The target is a (2Fe-2S)-binding protein from Pseudomonadota.

Target sequence: MPLLIFRDHQGNQYDVEANCGDSVMNAAVLAGIDGILAECGGSLSCATCHAHVQPERFNELPEASSHEQAMLEGAVEPSQTSRLTCQIEVTDAMEGMIFTLPPSQY

Starting binder sequence: GLRIRVRVDIEAHEPRRELARLVLVDVELLPEGLVRAIVRVGDRRVPHVVDADEDHDEYHRLRPAEGIRVEIRSRVRRRVVDIDIRIVLQ

Structure prediction before any mutation:
């Protein structure tokens, strides 16, 4: 079970043991991380699971689809490392990967 | 080609009636047949993306803030994209 690290806008850090095969969004929701709203439940019809991936490791992830990229342009504070975490499958290779939450999801 | 039709309906009630003037809807055609709508109500943003290459009919109800509801229906039929946006402020 890889350890995923979430950092919120206020500087709090959450170390989350995640199950391979789940989404990063699911891991955050199960851990009670308030900065991930997941209003659409991961159906790629909202942008409320947005997080910034650790820049050094961003390119380890499969590329975001065109649909995800289009949604991210409408997210709060999008950046070059932005992903919708419902679209990222947890793998053992992600051990210690850091996800930084935006100040809000709307 | 692709035809995009956008309809916006704002239903505003006190105490938030004046927010209606802070509504902006931006629609953009993107590569690969994607159409993106961004609904702004004040400082809140609600994105929606439609794949114009597949016929479908979708409905989404979102609450970006207390007293703000955004309902989006997107329908694609024969390369006509209809995006109906209803914004309820109360």

All structures and effects on binding described here were computed by modelling, and none was measured.

## Design 1: positions 44 and 62

With Arg44→Phe and Leu62→Val in place, the target was predicted to be engaged worse than by the starting binder, which remained the reference. The binder's Arg44 had packed on target Tyr106, and its Leu62 on target Glu39. The variant could not be placed reliably, and neither mutation could be blamed individually.

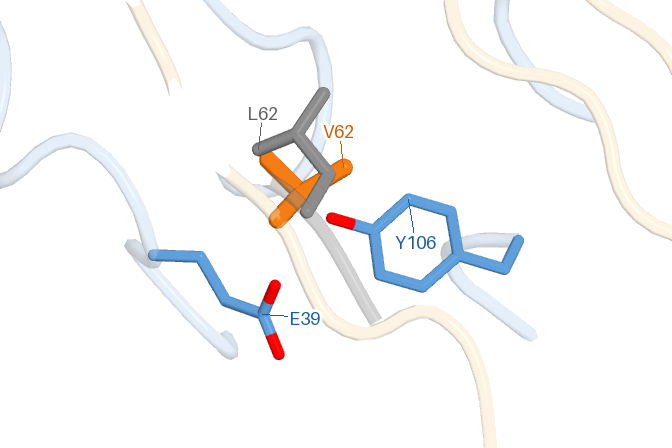
Leu62→Val near target Glu39 and Tyr106, with the old side chain gray, the new one orange and target residues blue. Only one of the repeated predictions is pictured each time, with dashes for its possible hydrogen bonds; the text goes by what most predictions agree on, which may be fewer bonds.

## Design 2: position 62

For Leu62→Phe, the computed verdict was an improved binder. Where leucine had rested on target Glu39, phenylalanine packed on target Cys46, and binder Arg63 lost its backbone hydrogen bond to Glu39. The larger aromatic ring may have covered these target loops well enough to offset that loss. This design became the reference.

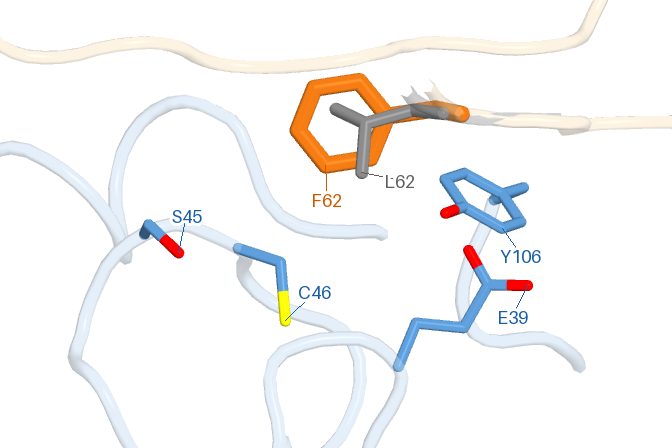
Leu62→Phe with target Glu39, Ser45, Cys46 and Tyr106.

## Design 3: positions 32, 36, 38 and 64

For the variant with Glu32→Asp, Arg36→Phe, Ile38→Tyr and Pro64→Ala, the interface was predicted to bind far worse. In the reference, Glu32 hydrogen-bonded to target Ser66, Arg36 formed a salt bridge with target Glu73, Ile38 lay on target Gly74, and Pro64 met target Tyr106. No trustworthy pose emerged. Phenylalanine cannot make a salt bridge and tyrosine might have crowded the target helix, but these effects were not separated.

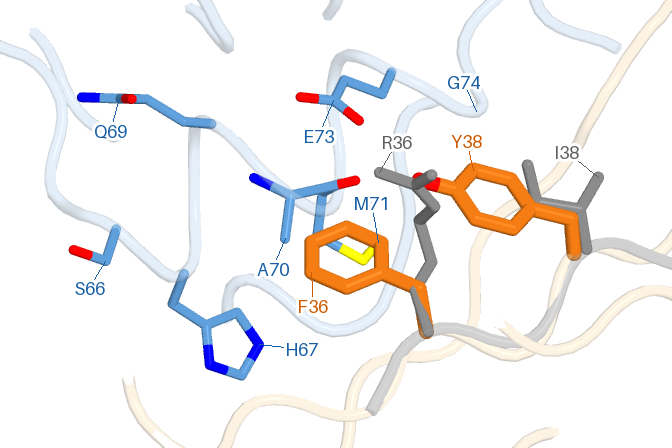
Arg36→Phe and Ile38→Tyr laid onto the reference pose, near target Ala70, Glu73 and Gly74.

## Design 4: position 20

After Ala20→Pro, the binder was expected to hold the target more tightly, and it became the reference. Neither residue made steady contact with the target, so the contacts did not explain the gain. Proline restricts backbone motion and may have stiffened this binder loop.

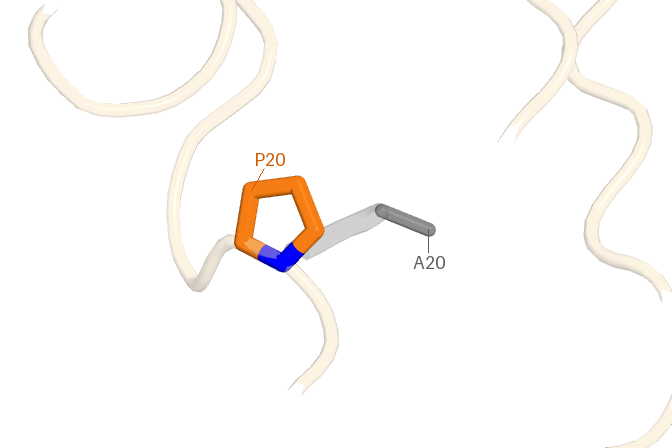
Ala20→Pro, with the old binder laid onto the new pose and no target residue close enough to draw.

## Design 5: positions 30, 36, 47 and 63

Together, Leu30→Met, Arg36→Ile, Pro47→Phe and Arg63→Tyr were predicted to disfavor complex formation strongly. Leu30 had packed on target Ala70, while Arg36 had bonded to that residue's backbone and paired with target Glu73. Pro47 had nestled against target Ala47, Met71 and Gly74, whereas Arg63 only grazed the target. The variant's placement was uncertain; lost polar contacts and extra bulk at position 47 were both plausible causes.

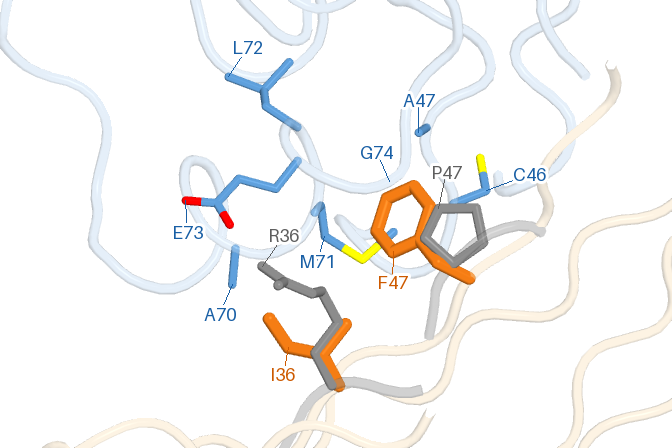
Pro47→Phe and Arg36→Ile laid onto the reference pose, near target Ala47, Ala70, Met71, Glu73 and Gly74.

## Design 6: position 3

With Arg3→Glu in place, the modelled binder engaged the target about as well as the reference, which was retained. This position on the binder's first strand had no lasting target contact before or after, consistent with its tolerating a charge reversal.

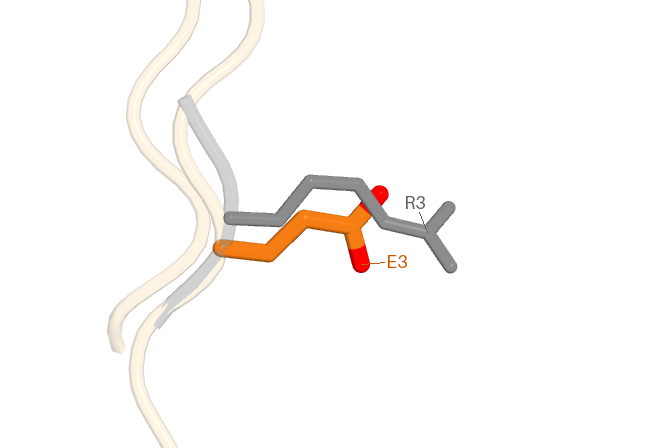
Arg3→Glu, with no target residue close enough to draw.

## Design 7: positions 38 and 49

For Ile38→Leu with Val49→Thr, the predicted verdict was a severely impaired binder. Ile38 had covered target Gly74, and Val49 had packed on target His67, Ala70 and Met71. No dependable binding position was found. Although the mutations looked conservative, leucine moves the side chain's branch point and threonine puts a hydroxyl on a largely nonpolar patch. Either might have spoiled the fit.

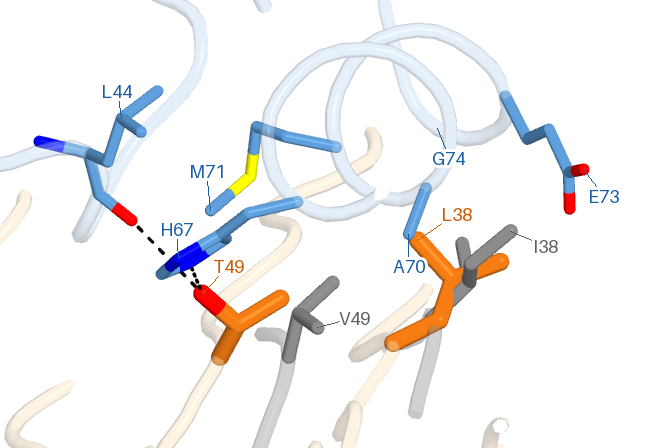
Val49→Thr and Ile38→Leu with target His67, Ala70, Met71 and Gly74.

## Design 8: positions 38, 45, 47 and 60

For the variant with Ile38→Ser, Arg45→Leu, Pro47→Ser and His60→Gln, the computed interface bound far worse. The binder's Ile38, Arg45 and Pro47 had all converged on target Gly74, with Arg45 also reaching target Val76, while His60 rested on target Ser45. The new arrangement was unresolved. Glycine leaves the helix backbone open to close packing, and small polar serines probably covered it poorly.

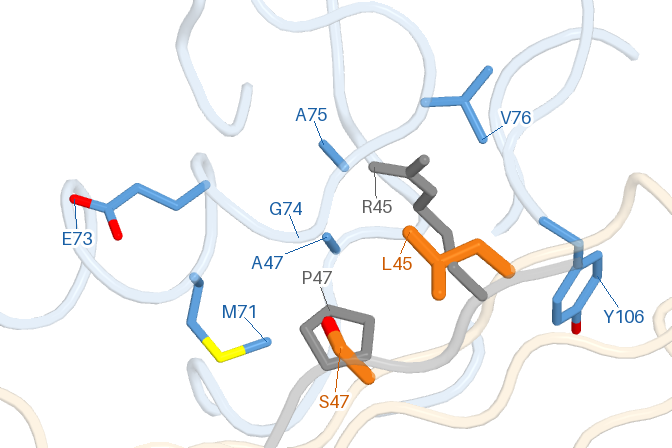
Arg45→Leu and Pro47→Ser with target Ala47, Met71, Gly74 and Val76.

## Design 9: position 43

After Asp43→Tyr, the binder was predicted to hold the target much more loosely than the reference did. Asp43, in a binder loop, had only brushed target Tyr106, yet the variant had no reliable pose. So faint a contact did not explain so large a loss.

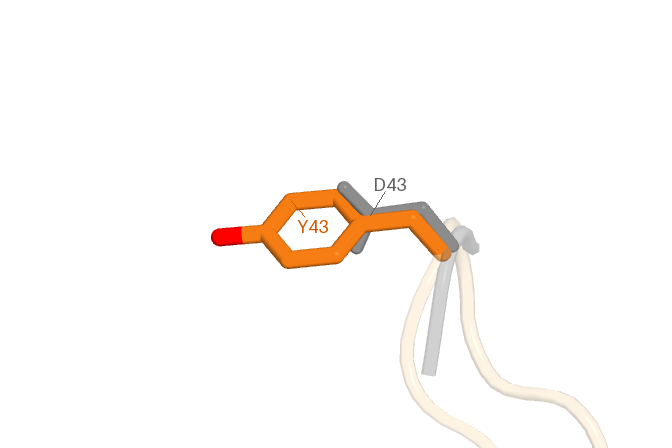
Asp43→Tyr, with no target residue close enough to draw.

## Design 10: positions 34, 45, 47 and 49

The combination of Leu34→Ile, Arg45→Glu, Pro47→Val and Val49→Leu was expected to disfavor complex formation heavily. Leu34 had packed on target Ser66, and the other three had lined the target's surface from His67 to Val76. The complex could not be modelled with confidence. Reshaped packing or a new negative charge near target Glu73 might have contributed, but no mutation was isolated.

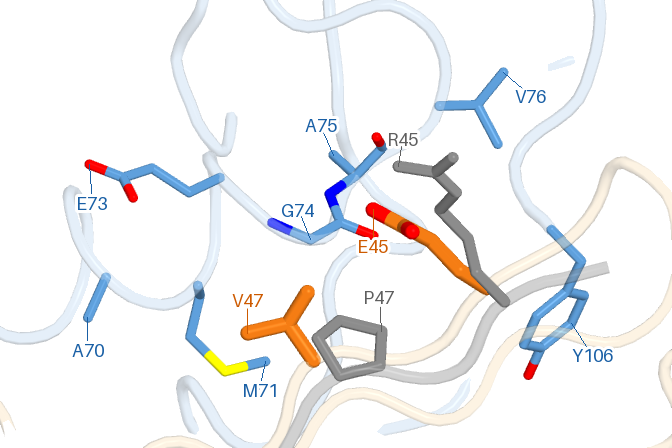
Arg45→Glu and Pro47→Val laid onto the reference pose, near target Met71, Glu73, Gly74 and Val76.

## Design 11: positions 45 and 48

With Arg45→Leu and His48→Val in place, predicted engagement of the target was far worse than for the reference. Arg45 had lain along target Gly74 and Val76, while His48 made only glancing contact with target Met71. No convincing pose remained. Leucine lacks arginine's reach and polar tip, a possible cause, although the mutation at position 48 could also have mattered.

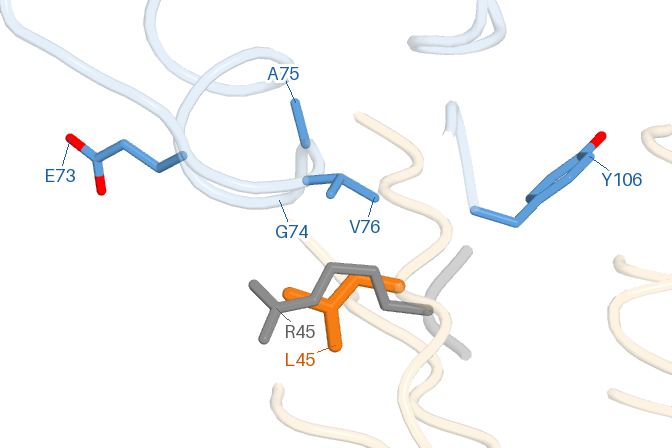
Arg45→Leu laid onto the reference pose, near target Gly74, Ala75 and Val76.

## Design 12: position 62

For the reversion Phe62→Leu, the modelled verdict was a greatly impaired binder. In this reference, the ring lightly touched target Glu39, Ser45, Cys46 and Tyr106. Leucine packed on Glu39 and binder Arg63 regained its backbone hydrogen bond there, but binder Arg45 lost contact with target Val76. As in design 2, broad coverage by the ring seemed to matter more than that hydrogen bond.

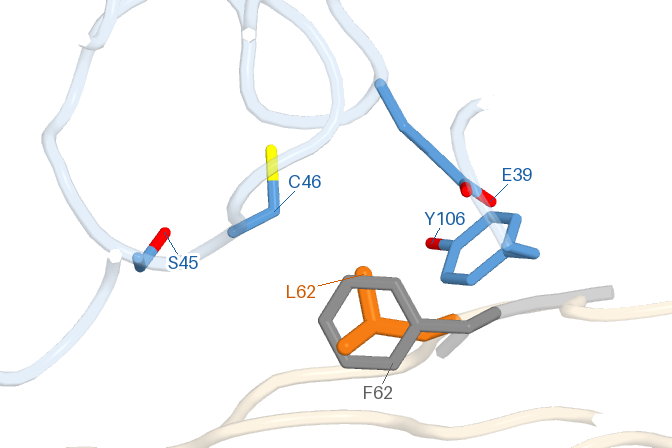
Phe62→Leu with target Glu39, Ser45, Cys46 and Tyr106.

## Design 13: position 64

For the Pro64→Val variant, the interface was predicted to bind much as before, and the reference stayed. Both side chains packed on target Tyr106. They are similar in size and nonpolar, so they probably offered the aromatic ring comparable surfaces.

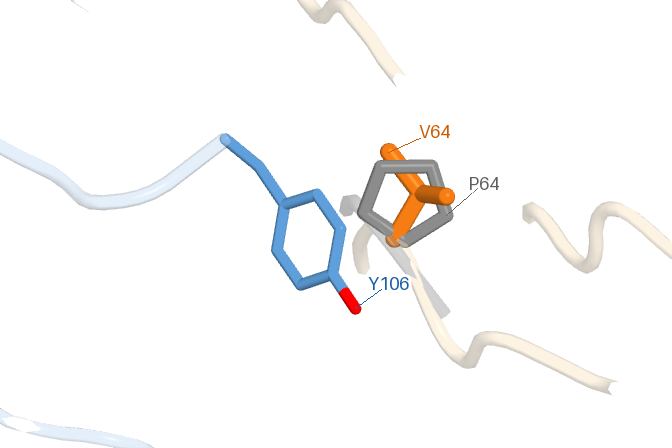
Pro64→Val with target Tyr106.

## Design 14: position 44

After Arg44→Leu, the modelled binder held the target about as tightly as the reference, and the mutation was not kept. Leucine packed on target Tyr106 as arginine had, suggesting that this contact needed a packing surface more than a positive charge.

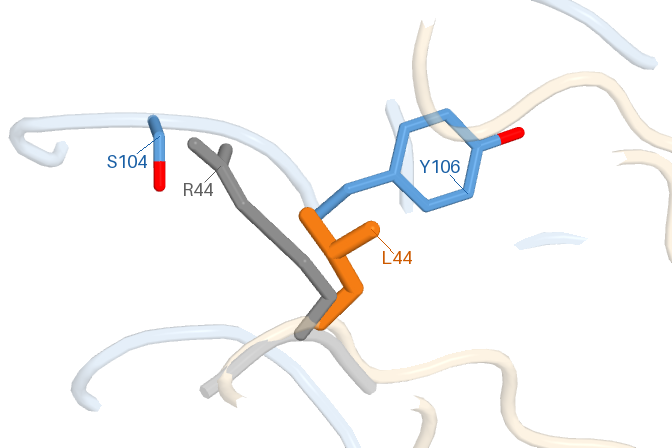
Arg44→Leu with target Ser104 and Tyr106.

## Design 15: positions 43, 48, 62 and 63

Asp43→Asn, His48→Asn, Phe62→Tyr and Arg63→Glu together were computed to disfavor complex formation sharply. All four original residues had touched the target only lightly, with Phe62 and Arg63 both near target Glu39. The variant's position was in doubt. Glutamate at 63 could have repelled Glu39, or the tyrosine hydroxyl could have fitted poorly, but neither idea was tested alone.

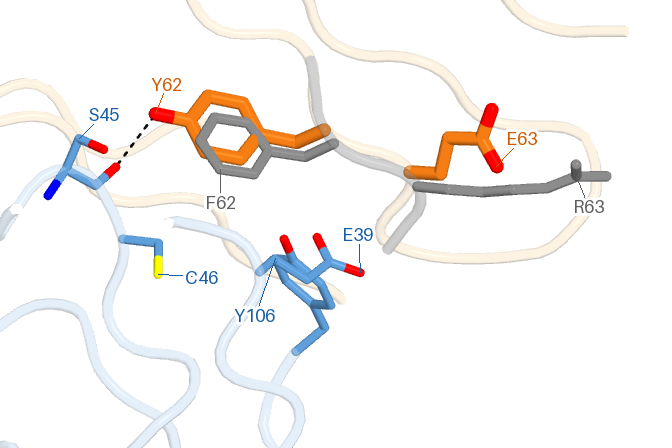
Phe62→Tyr and Arg63→Glu with target Glu39, Ser45, Cys46 and Tyr106.

## Design 16: positions 32, 36, 45 and 64

With Glu32→Thr, Arg36→Ile, Arg45→Met and Pro64→Trp in place, the target was expected to be engaged far worse. These mutations replaced the binder's polar partners for target Ser66 and Glu73, altered the side chain over target Gly74 and Val76, and added bulk beside target Tyr106. Without a credible pose, the loss could not be apportioned.

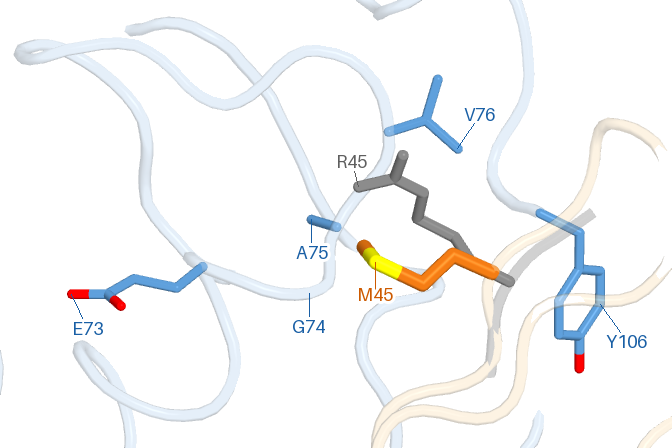
Arg45→Met laid onto the reference pose, near target Glu73, Gly74 and Val76.

## Design 17: positions 3, 22, 24 and 30

For Arg3→Glu, Leu22→Gly, Leu24→Glu and Leu30→Val, the predicted verdict was an improved binder, and all four were carried into the new reference. Positions 3, 22 and 24 had no steady target contact before or after. Leu30 had packed on target Ala70, which the shorter valine merely skimmed. The contacts therefore did not explain the gain. Arg3→Glu alone had made little difference, so the other mutations or their combination may have acted through the binder's fold.

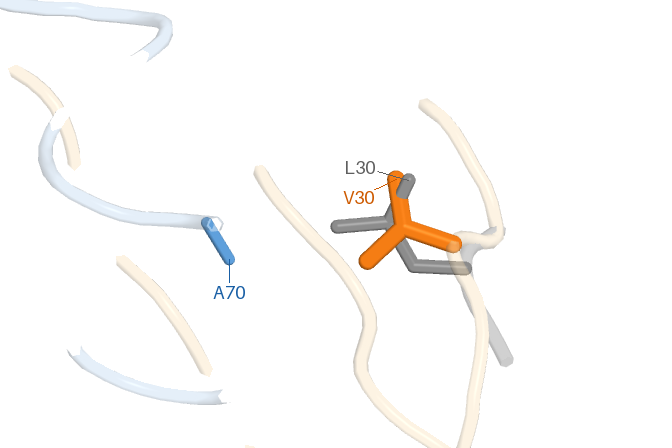
Leu30→Val with target Ala70.

## Design 18: positions 47 and 62

For the variant with Pro47→Val and Phe62→Leu, the modelled interface bound worse, and the reference stood. Val47 kept contact with target Met71 and Gly74 but lost target Ala47. Phe62 had packed on target Cys46 and Tyr106, whereas leucine only brushed target Glu39 and Tyr106. New hydrogen bonds joined binder Arg45, Val49 and His60 to target Gly74, His67 and Ser45, respectively, but apparently did not compensate for the reduced packing.

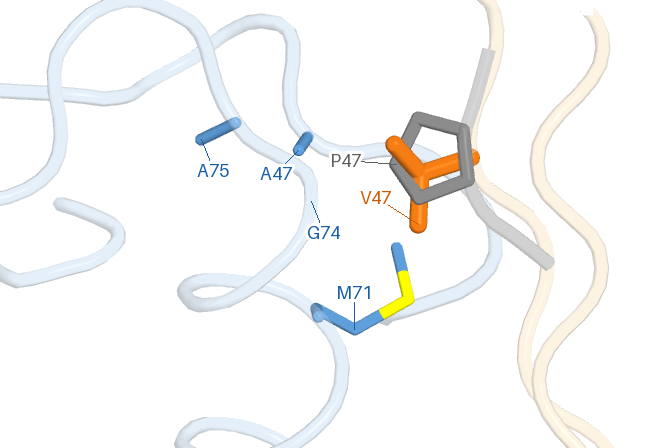
Pro47→Val with target Ala47, Met71, Gly74 and Ala75.

## Design 19: positions 43 and 64

After Asp43→Tyr and Pro64→Val, the binder was predicted to hold the target more tightly, and it became the reference. Tyr43 lacked even aspartate's faint contact with target Tyr106, while Val64 preserved proline's packing there. Binder Phe62 gained packing on target Glu39 and binder Arg63 regained its backbone hydrogen bond to it, although binder Arg45 left target Val76.

Replacing proline may have let the strand settle closer to Glu39. However, on an earlier reference Pro64→Val alone had been neutral and Asp43→Tyr very damaging, so the gain seemed to depend on their pairing or on the mutations from design 17.

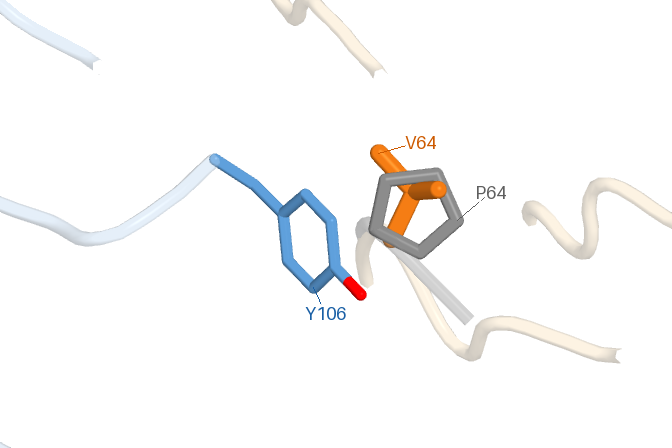
Pro64→Val with target Tyr106.

## What the predictions favored

Design 19 was the best overall, with a confidently modelled interface and far better predicted binding than the starting binder. It carried Arg3→Glu, Ala20→Pro, Leu22→Gly, Leu24→Glu, Leu30→Val, Asp43→Tyr, Leu62→Phe and Pro64→Val.

Final binder sequence: GLEIRVRVDIEAHEPRRELPRGVEVDVELVPEGLVRAIVRVGYRRVPHVVDADEDHDEYHRFRVAEGIRVEIRSRVRRRVVDIDIRIVLQ

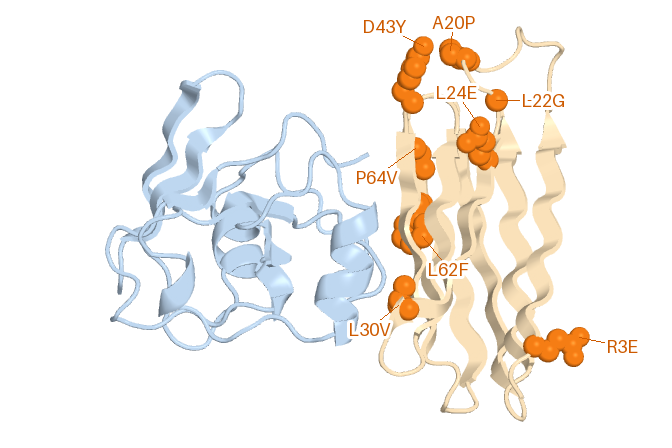
The final complex, with the target pale blue, the binder pale orange and side chains that differ from the start shown as orange spheres.

The predictions favored binder strands presenting compact nonpolar side chains to the target's helix: Ile38 on Gly74, Pro47 on Ala47, Met71 and Gly74, and Val49 on His67, Ala70 and Met71. Around this core, binder Leu34 and the hydrogen-bonding Glu32 met target Ser66, Arg36 lay on target Ala70 and Glu73, and Arg45 reached the backbone of target Ala75. These positions were only mutated in groups, so their individual requirements remained uncertain.

On the target's loops, the clearest preference was for phenylalanine over leucine at binder position 62, against Glu39 and Cys46, with binder His60 nearby on target Ser45. Target Tyr106 accepted varied packing partners around binder Val46: arginine or leucine at 44, and proline or valine at 64.

The predictions argued against shrinking Phe62, trading packing for extra hydrogen bonds, or changing several helix-facing residues at once, whether by adding bulk, making the core polar or removing the flanking arginines. They favored exploring positions outside the interface too, and judging each mutation in the sequence that would carry it.